# Side-chain swaps in a minibinder for prophage minor tail protein Z

The target is prophage minor tail protein Z from Desulfovibrionaceae.

Target sequence: MASVYLQTNTLEVERIAQQFAATKGQVQKASRRAVRKLVRWVQSISLREASRDTGIKRKILKHRLRMSVNGNQFTARVWYGLNAIPLSAMGPKQTKTGVSAGPVDRRHAFIVRHGAKGQVYRRVHRDQRLPLAIQYENIADEFRRILLTDISLRFERMFSKYFEQELRWEVRRAA

Starting binder sequence: MKIKQSVKFRLNKGIVKVERKIEFDDNNSVTLIFTYQQPYDKEKEKEILEEIKETAKKIAKQRLQ

Every structure and binding outcome described here is computed, not measured.

## The binder's helix and the strands beside it

Q: With the starting binder as the reference, what happens when it takes the swaps S29W in its third strand and T55W in its helix?

A: Predicted affinity falls sharply. In the reference, binder S29 only grazes target F74, while binder T55 hydrogen-bonds to the backbone of target L148. The mutant cannot be placed reliably on the target. Tryptophan may be too bulky at one or both sites.

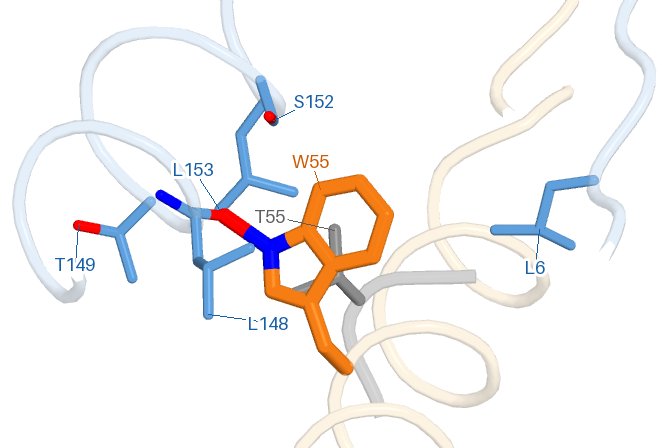
T55W beside target L6, L148, S152 and L153, with the old side chain gray, the new one orange and target residues blue. Only one of the repeated predictions is pictured each time, with dashes for its possible hydrogen bonds; a bond that most other predictions lack is treated as absent in the text.

Q: How does F9D, in the binder's first strand, fare?

A: This mutant is expected to be a far weaker binder, and its pose is uncertain. Binder F9 pairs its backbone with target V4 and rests against target V4 and L148. A charged aspartate probably suits that hydrophobic patch poorly.

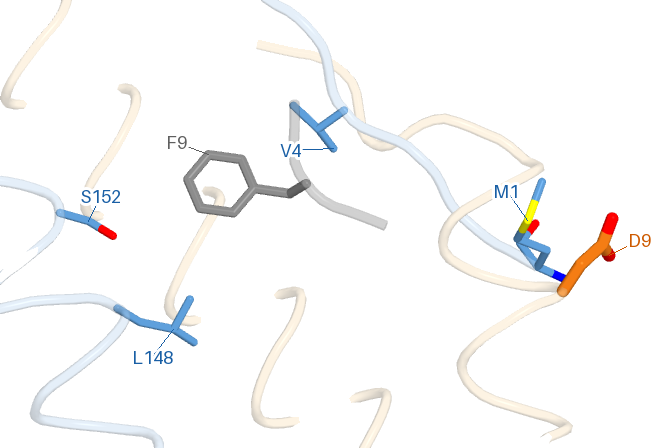
F9D, laid onto the reference pose, near target V4 and L148.

Q: What does R20F do in the binder's second strand?

A: Predicted affinity is about level, so the reference stays. Binder R20 hydrogen-bonds to the backbone of target S152, leans on F155 and forms a salt bridge with E156. Phenylalanine gives up both polar links but lies against target S152 and F155, which may compensate in this setting.

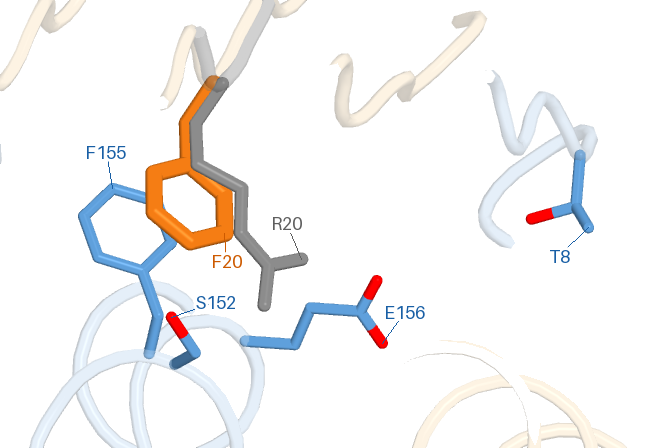
R20F with target S152, F155 and E156.

Q: What follows from T35S in the binder's third strand together with I59S in its helix?

A: The predicted effect is negative. Binder S35 keeps the backbone bonds to target V78 and Y80 but loses threonine's contact with W79. Binder position 59 only brushes the target before and after. The salt bridge from binder R20 to target E156 also disappears. Both swaps remove nonpolar surface, and either could be responsible.

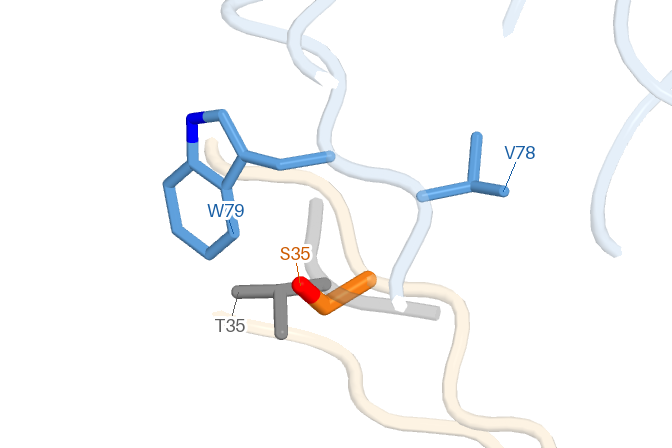
T35S next to target V78 and W79.

## The paired strands and their neighbours

Q: How does the binder respond to Q5E in its first strand and F24Y in its second?

A: It is predicted to bind much more weakly, with no dependable pose. Binder Q5 pairs with target T8, touches T10 and hydrogen-bonds to the backbone of N9. Binder F24 sits against target V27 and S31. The new charge or the new hydroxyl may be hard to accommodate, but their effects cannot be separated.

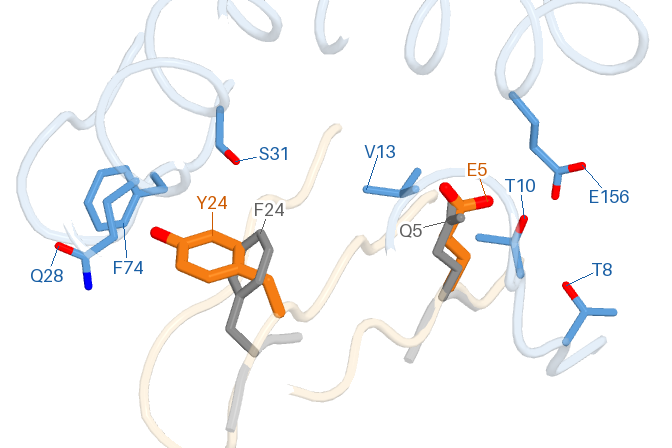
Q5E and F24Y among target T8, T10, Q28 and S31.

Q: What is the effect of I33S in the binder's third strand?

A: Predicted affinity rises, and this mutant becomes the reference. Isoleucine and serine make the same backbone hydrogen bonds to target A76 and V78, so the contacts do not explain the gain from the smaller, polar side chain.

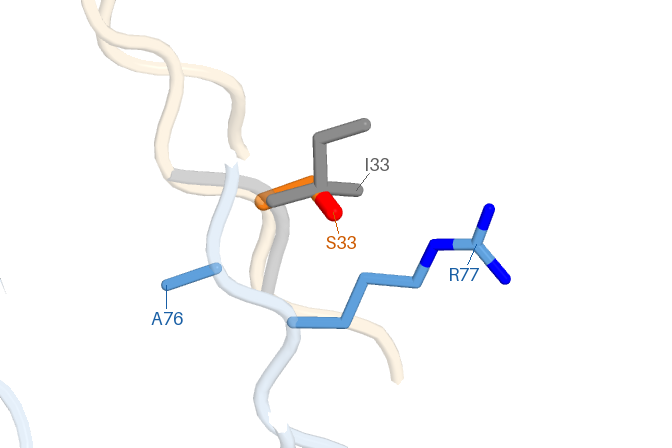
I33S alongside target A76 and R77.

Q: Further along that strand, what does T35E do?

A: The mutant underperforms in silico. Binder T35 pairs with target V78 and Y80 and nestles against W79, whereas glutamate loses the pairing and only skims W79 and Y80. Threonine branches at its beta carbon, a shape that favors strands. Its loss could matter both here and in the earlier mutant containing T35S.

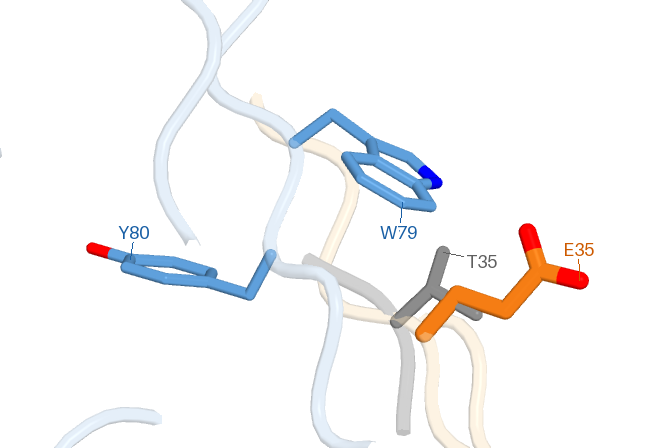
T35E near target W79 and Y80, with the old binder laid onto the new pose.

Q: How does L11V, in the binder's first strand, compare with the reference?

A: It is predicted to bind more weakly. The backbone pairing with target A2 survives, but nearby binder F9 loses its backbone hydrogen bond to target S3, while binder F34 gains contact with target Y80. The shorter, beta-branched valine may fit this end of the strand less well.

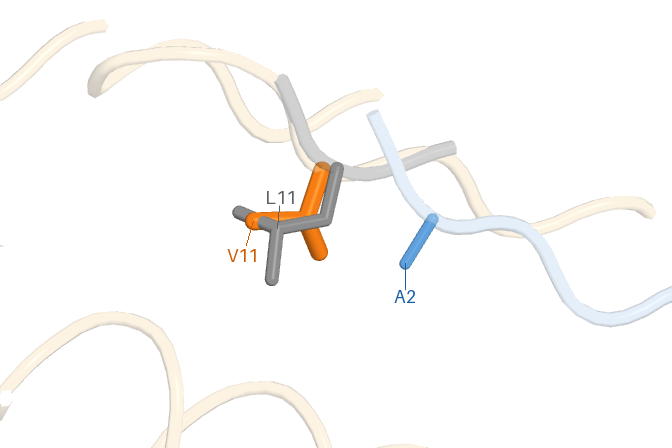
L11V beside target A2.

Q: What if L11V is combined with R10K at the adjacent binder position?

A: Predicted affinity falls. Arginine and lysine are both positive, and each makes only glancing contact with target A2 and S3. Binder V11 still pairs with target A2. The result matches L11V alone, although the contacts show no clear cause.

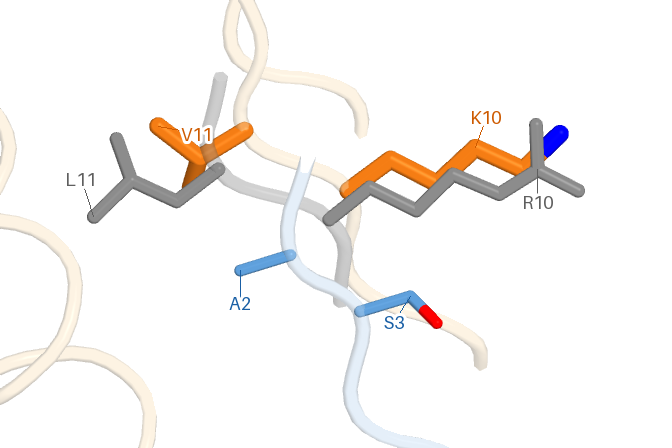
L11V and R10K with target A2 and S3.

Q: What does V7A do in the middle of the binder's first strand?

A: The predicted effect is negative. Alanine preserves the backbone pairing with target L6 but loses valine's side-chain contacts with L6 and T8. Other contacts shift in both directions. This site seems to need a compact nonpolar side chain that reaches further than a methyl group.

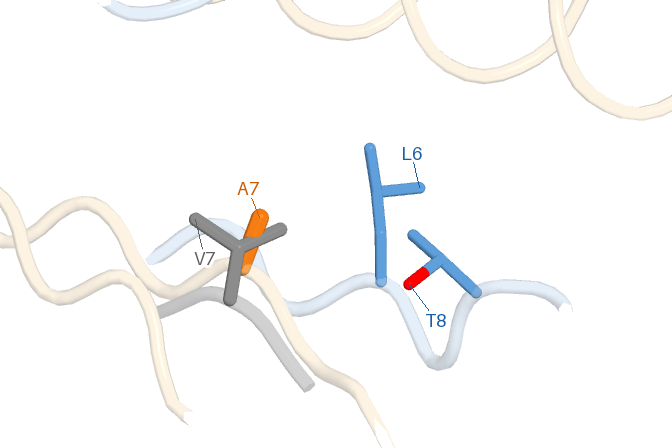
V7A next to target L6 and T8.

Q: What comes of N28Y and S33I, both in the binder's third strand?

A: The mutant is predicted to bind more tightly and becomes the reference. Binder N28 simply touches target Q28. Tyrosine keeps that contact, reaches target F74 and hydrogen-bonds to target S31 and the Q28 backbone. Binder I33 retains its backbone pairing and now meets target R77.

Because S33I restores the original residue, this mutant differs from the start only by N28Y. Its advantage over the start therefore belongs to tyrosine, probably because a ring with a hydroxyl suits this partly aromatic, partly polar site.

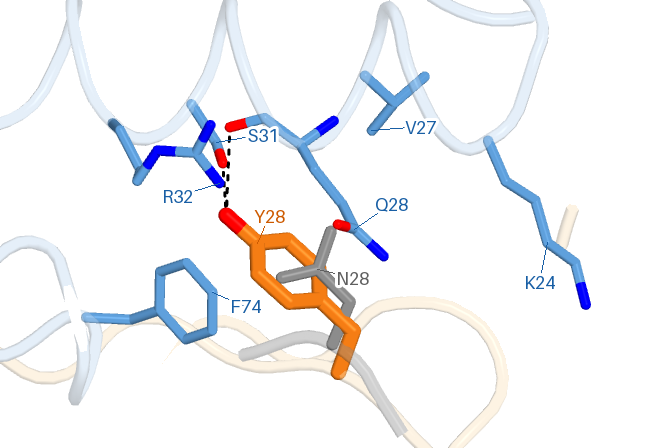
N28Y among target V27, Q28, S31 and F74.

Q: What does R10K do alone in the binder's first strand?

A: Predicted binding is essentially unchanged, and the swap is not kept. Either side chain stays at the fringe of target A2 and S3, which may explain the tolerance. Elsewhere, binder Q37 loses a backbone bond to target L82 and gains contact with W79.

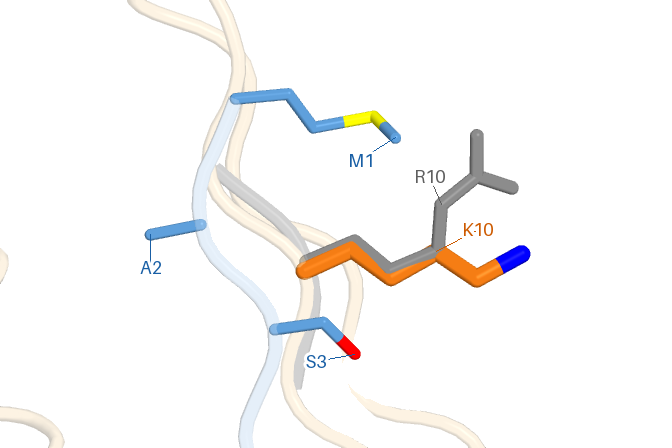
R10K near target M1, A2 and S3.

## Around target S152 and E156

Q: How do L49E and I59R, both in the binder's helix, affect the design?

A: The mutant is expected to be a weaker binder. Binder position 49 still touches target A2. Binder R59 exchanges isoleucine's contact with target L6 for a hydrogen bond to the S152 backbone and a salt bridge with E156. Among other shifts, binder V18 loses contact with target L147. The new polar links may not repay the cost of replacing two hydrophobic residues with charged ones.

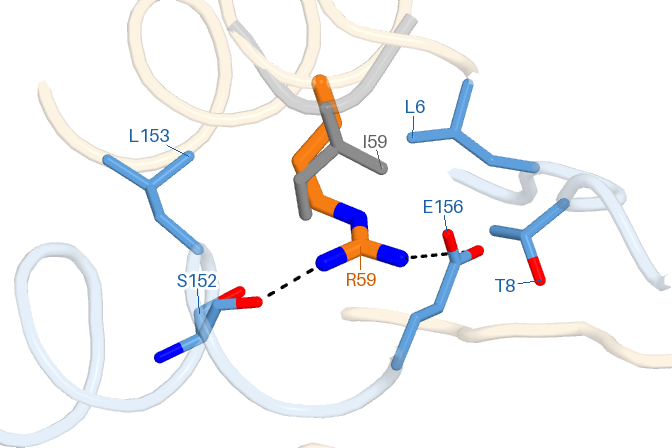
I59R with target L6, S152 and E156.

Q: What does R20F do in the second strand now that the binder carries Y28?

A: Predicted affinity falls. As before, phenylalanine lies against target S152 and F155 without arginine's hydrogen bond or salt bridge. This time binder F34 also loses contact with target F155, while gaining Y80. That shift may contribute, and the differing outcomes suggest that a swap's effect depends on the rest of the binder.

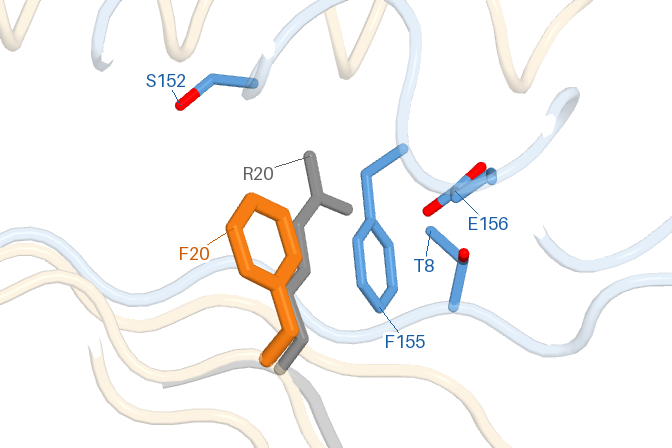
R20F beside target T8, S152, F155 and E156.

## The binder's N-terminal segment and the target's helices

Q: What results from V7Q in the binder's first strand plus V30F in its third?

A: This mutant underperforms in silico. Binder Q7 loses valine's backbone pairing with target L6 and its close fit against L6 and T8. Binder F30 keeps valine's contact with target V35 and adds S31, R32 and F74. Given the V7A result, position 7 is a plausible source of the loss, though neither swap is tested alone.

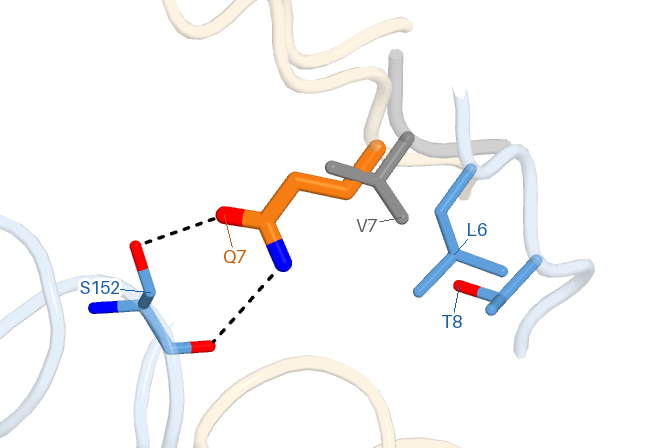
V7Q near target L6, T8 and S152.

Q: How does L11M fare in the binder's first strand?

A: The predicted effect is neutral, so the reference keeps leucine. Methionine maintains the backbone pairing with target A2. Unlike valine, both leucine and methionine are unbranched at the beta carbon and reach further, which may be what this position prefers.

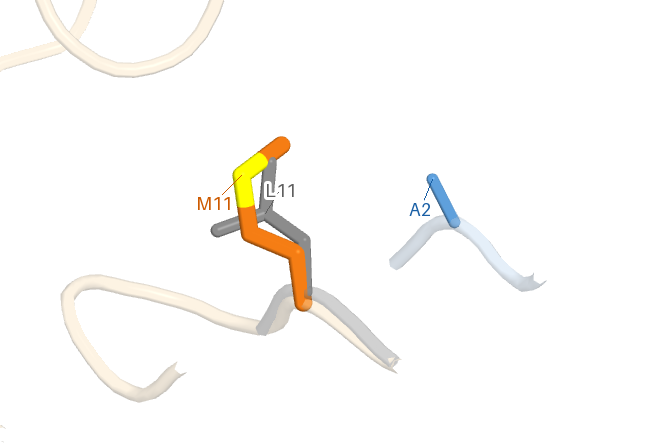
L11M alongside target A2.

Q: What happens with M1I at the binder's N terminus and E51R in its helix?

A: The mutant is predicted to bind more weakly. Binder M1 touches target K24 and V27, while isoleucine reaches only V27. Binder R51 meets target L148 but forfeits glutamate's salt bridge with target R144. Reversing the charge near that arginine is probably unfavorable, although either swap could contribute.

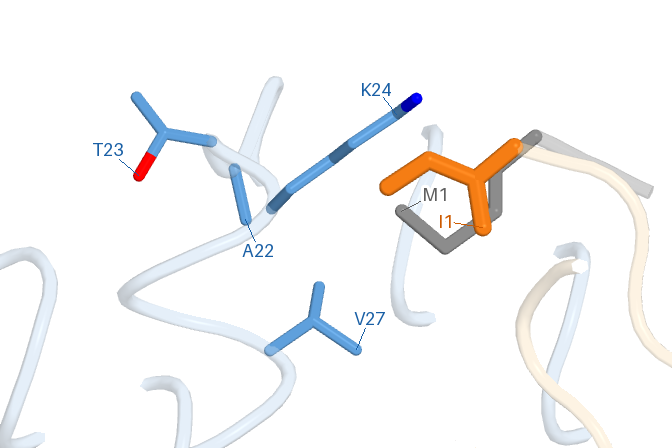
M1I next to target K24 and V27.

## Around target D141, R144 and F155

Q: What does Y36L do near the end of the binder's third strand?

A: The mutant outperforms in silico and becomes the reference. Binder Y36 contacts target L82, A140, F143 and R144, with hydrogen bonds to R144 and the A140 backbone. Leucine drops those bonds and settles among target Y80, L82, R144 and L147. Elsewhere, binder F24 reaches target F159, binder P39 meets target N83, and binder D25 forms a salt bridge with target K24. A smaller hydrophobic side chain may let the whole binder seat better.

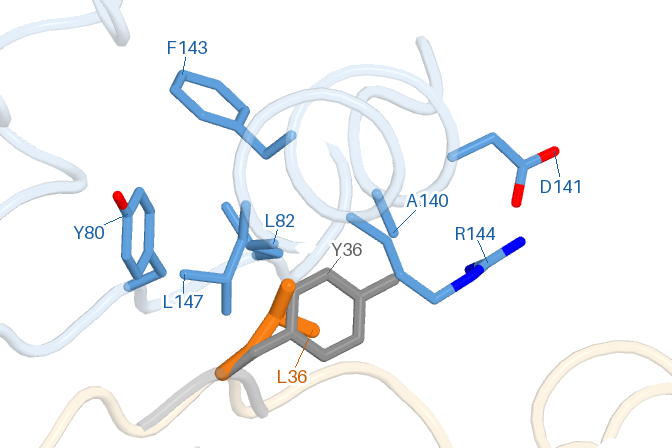
Y36L among target Y80, L82, A140, R144 and L147.

Q: What is the outcome of R20L in the binder's second strand with K44N in its helix?

A: Predicted affinity falls steeply. Binder L20 still touches target F155 but loses the links to S152 and E156. Binder K44, though near the like-charged target R144, forms a salt bridge with target D141, whereas asparagine finds no lasting partner. Binder F24 also loses contact with target S31 and F159. Removing both salt bridges at once may account for the size of the drop.

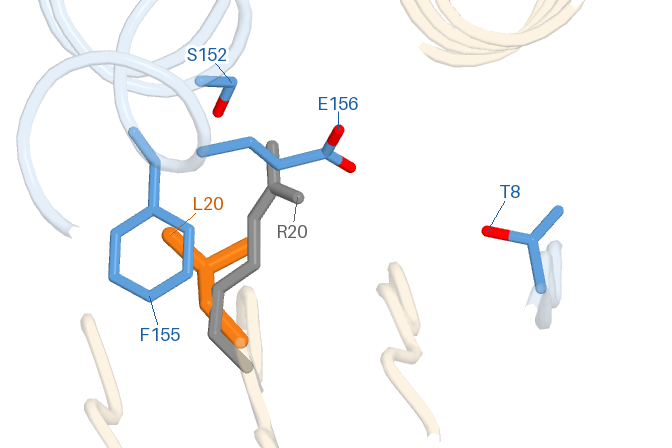
R20L with target S152, F155 and E156.

## The whole interface

The best design overall carries N28Y and Y36L, with position 33 back at its original isoleucine. It is expected to be a far stronger binder than the start, and its interface is modelled with confidence.

Final binder sequence: MKIKQSVKFRLNKGIVKVERKIEFDDNYSVTLIFTLQQPYDKEKEKEILEEIKETAKKIAKQRLQ

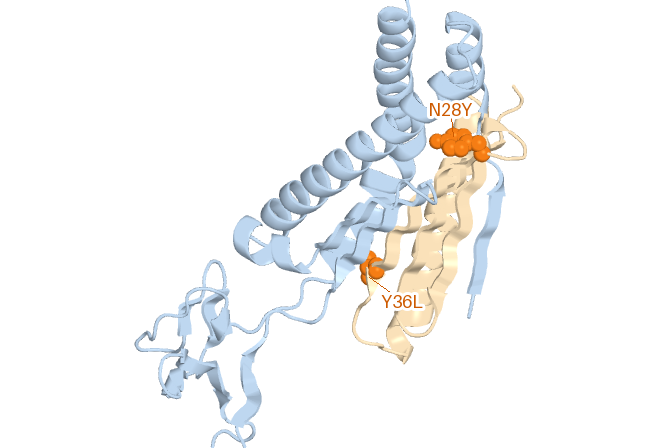
The whole final complex, with the target pale blue, the binder pale orange and the N28Y and Y36L side chains as orange spheres.

## What this target wants from a binder

The predictions favor a binder that pairs backbone to backbone with two target strands. The binder's first strand runs along target A2 to T8, and its third along target F74 to L82. On the first, the favored side chains are a compact valine at 7, a hydrophobic ring at 9 and leucine or methionine at 11. On the third, they are tyrosine at 28, threonine at 35 and leucine at 36. Binder L32 and F34 cover hydrophobic target residues including V35, V42 and F155, although no mutant tests them.

Around this core, the predictions favor keeping complementary charges: binder R20 with target E156, binder K44 with target D141, and binder E51 with target R144. Support for the last two comes only from paired swaps. There is some freedom at binder position 10, which accepts lysine, and at 33, where serine raises predicted affinity in the starting binder but is untested alongside Y28.

The changes to avoid in the binder are aspartate at 9, alanine at 7, valine at 11 and glutamate at 35. The predictions also disfavor paired tryptophans at 29 and 55, Q5E with F24Y, and L49E with I59R. New contacts do not guarantee a gain, and the designs predicted to bind best keep both strand pairings and the hydrophobic fit beside them.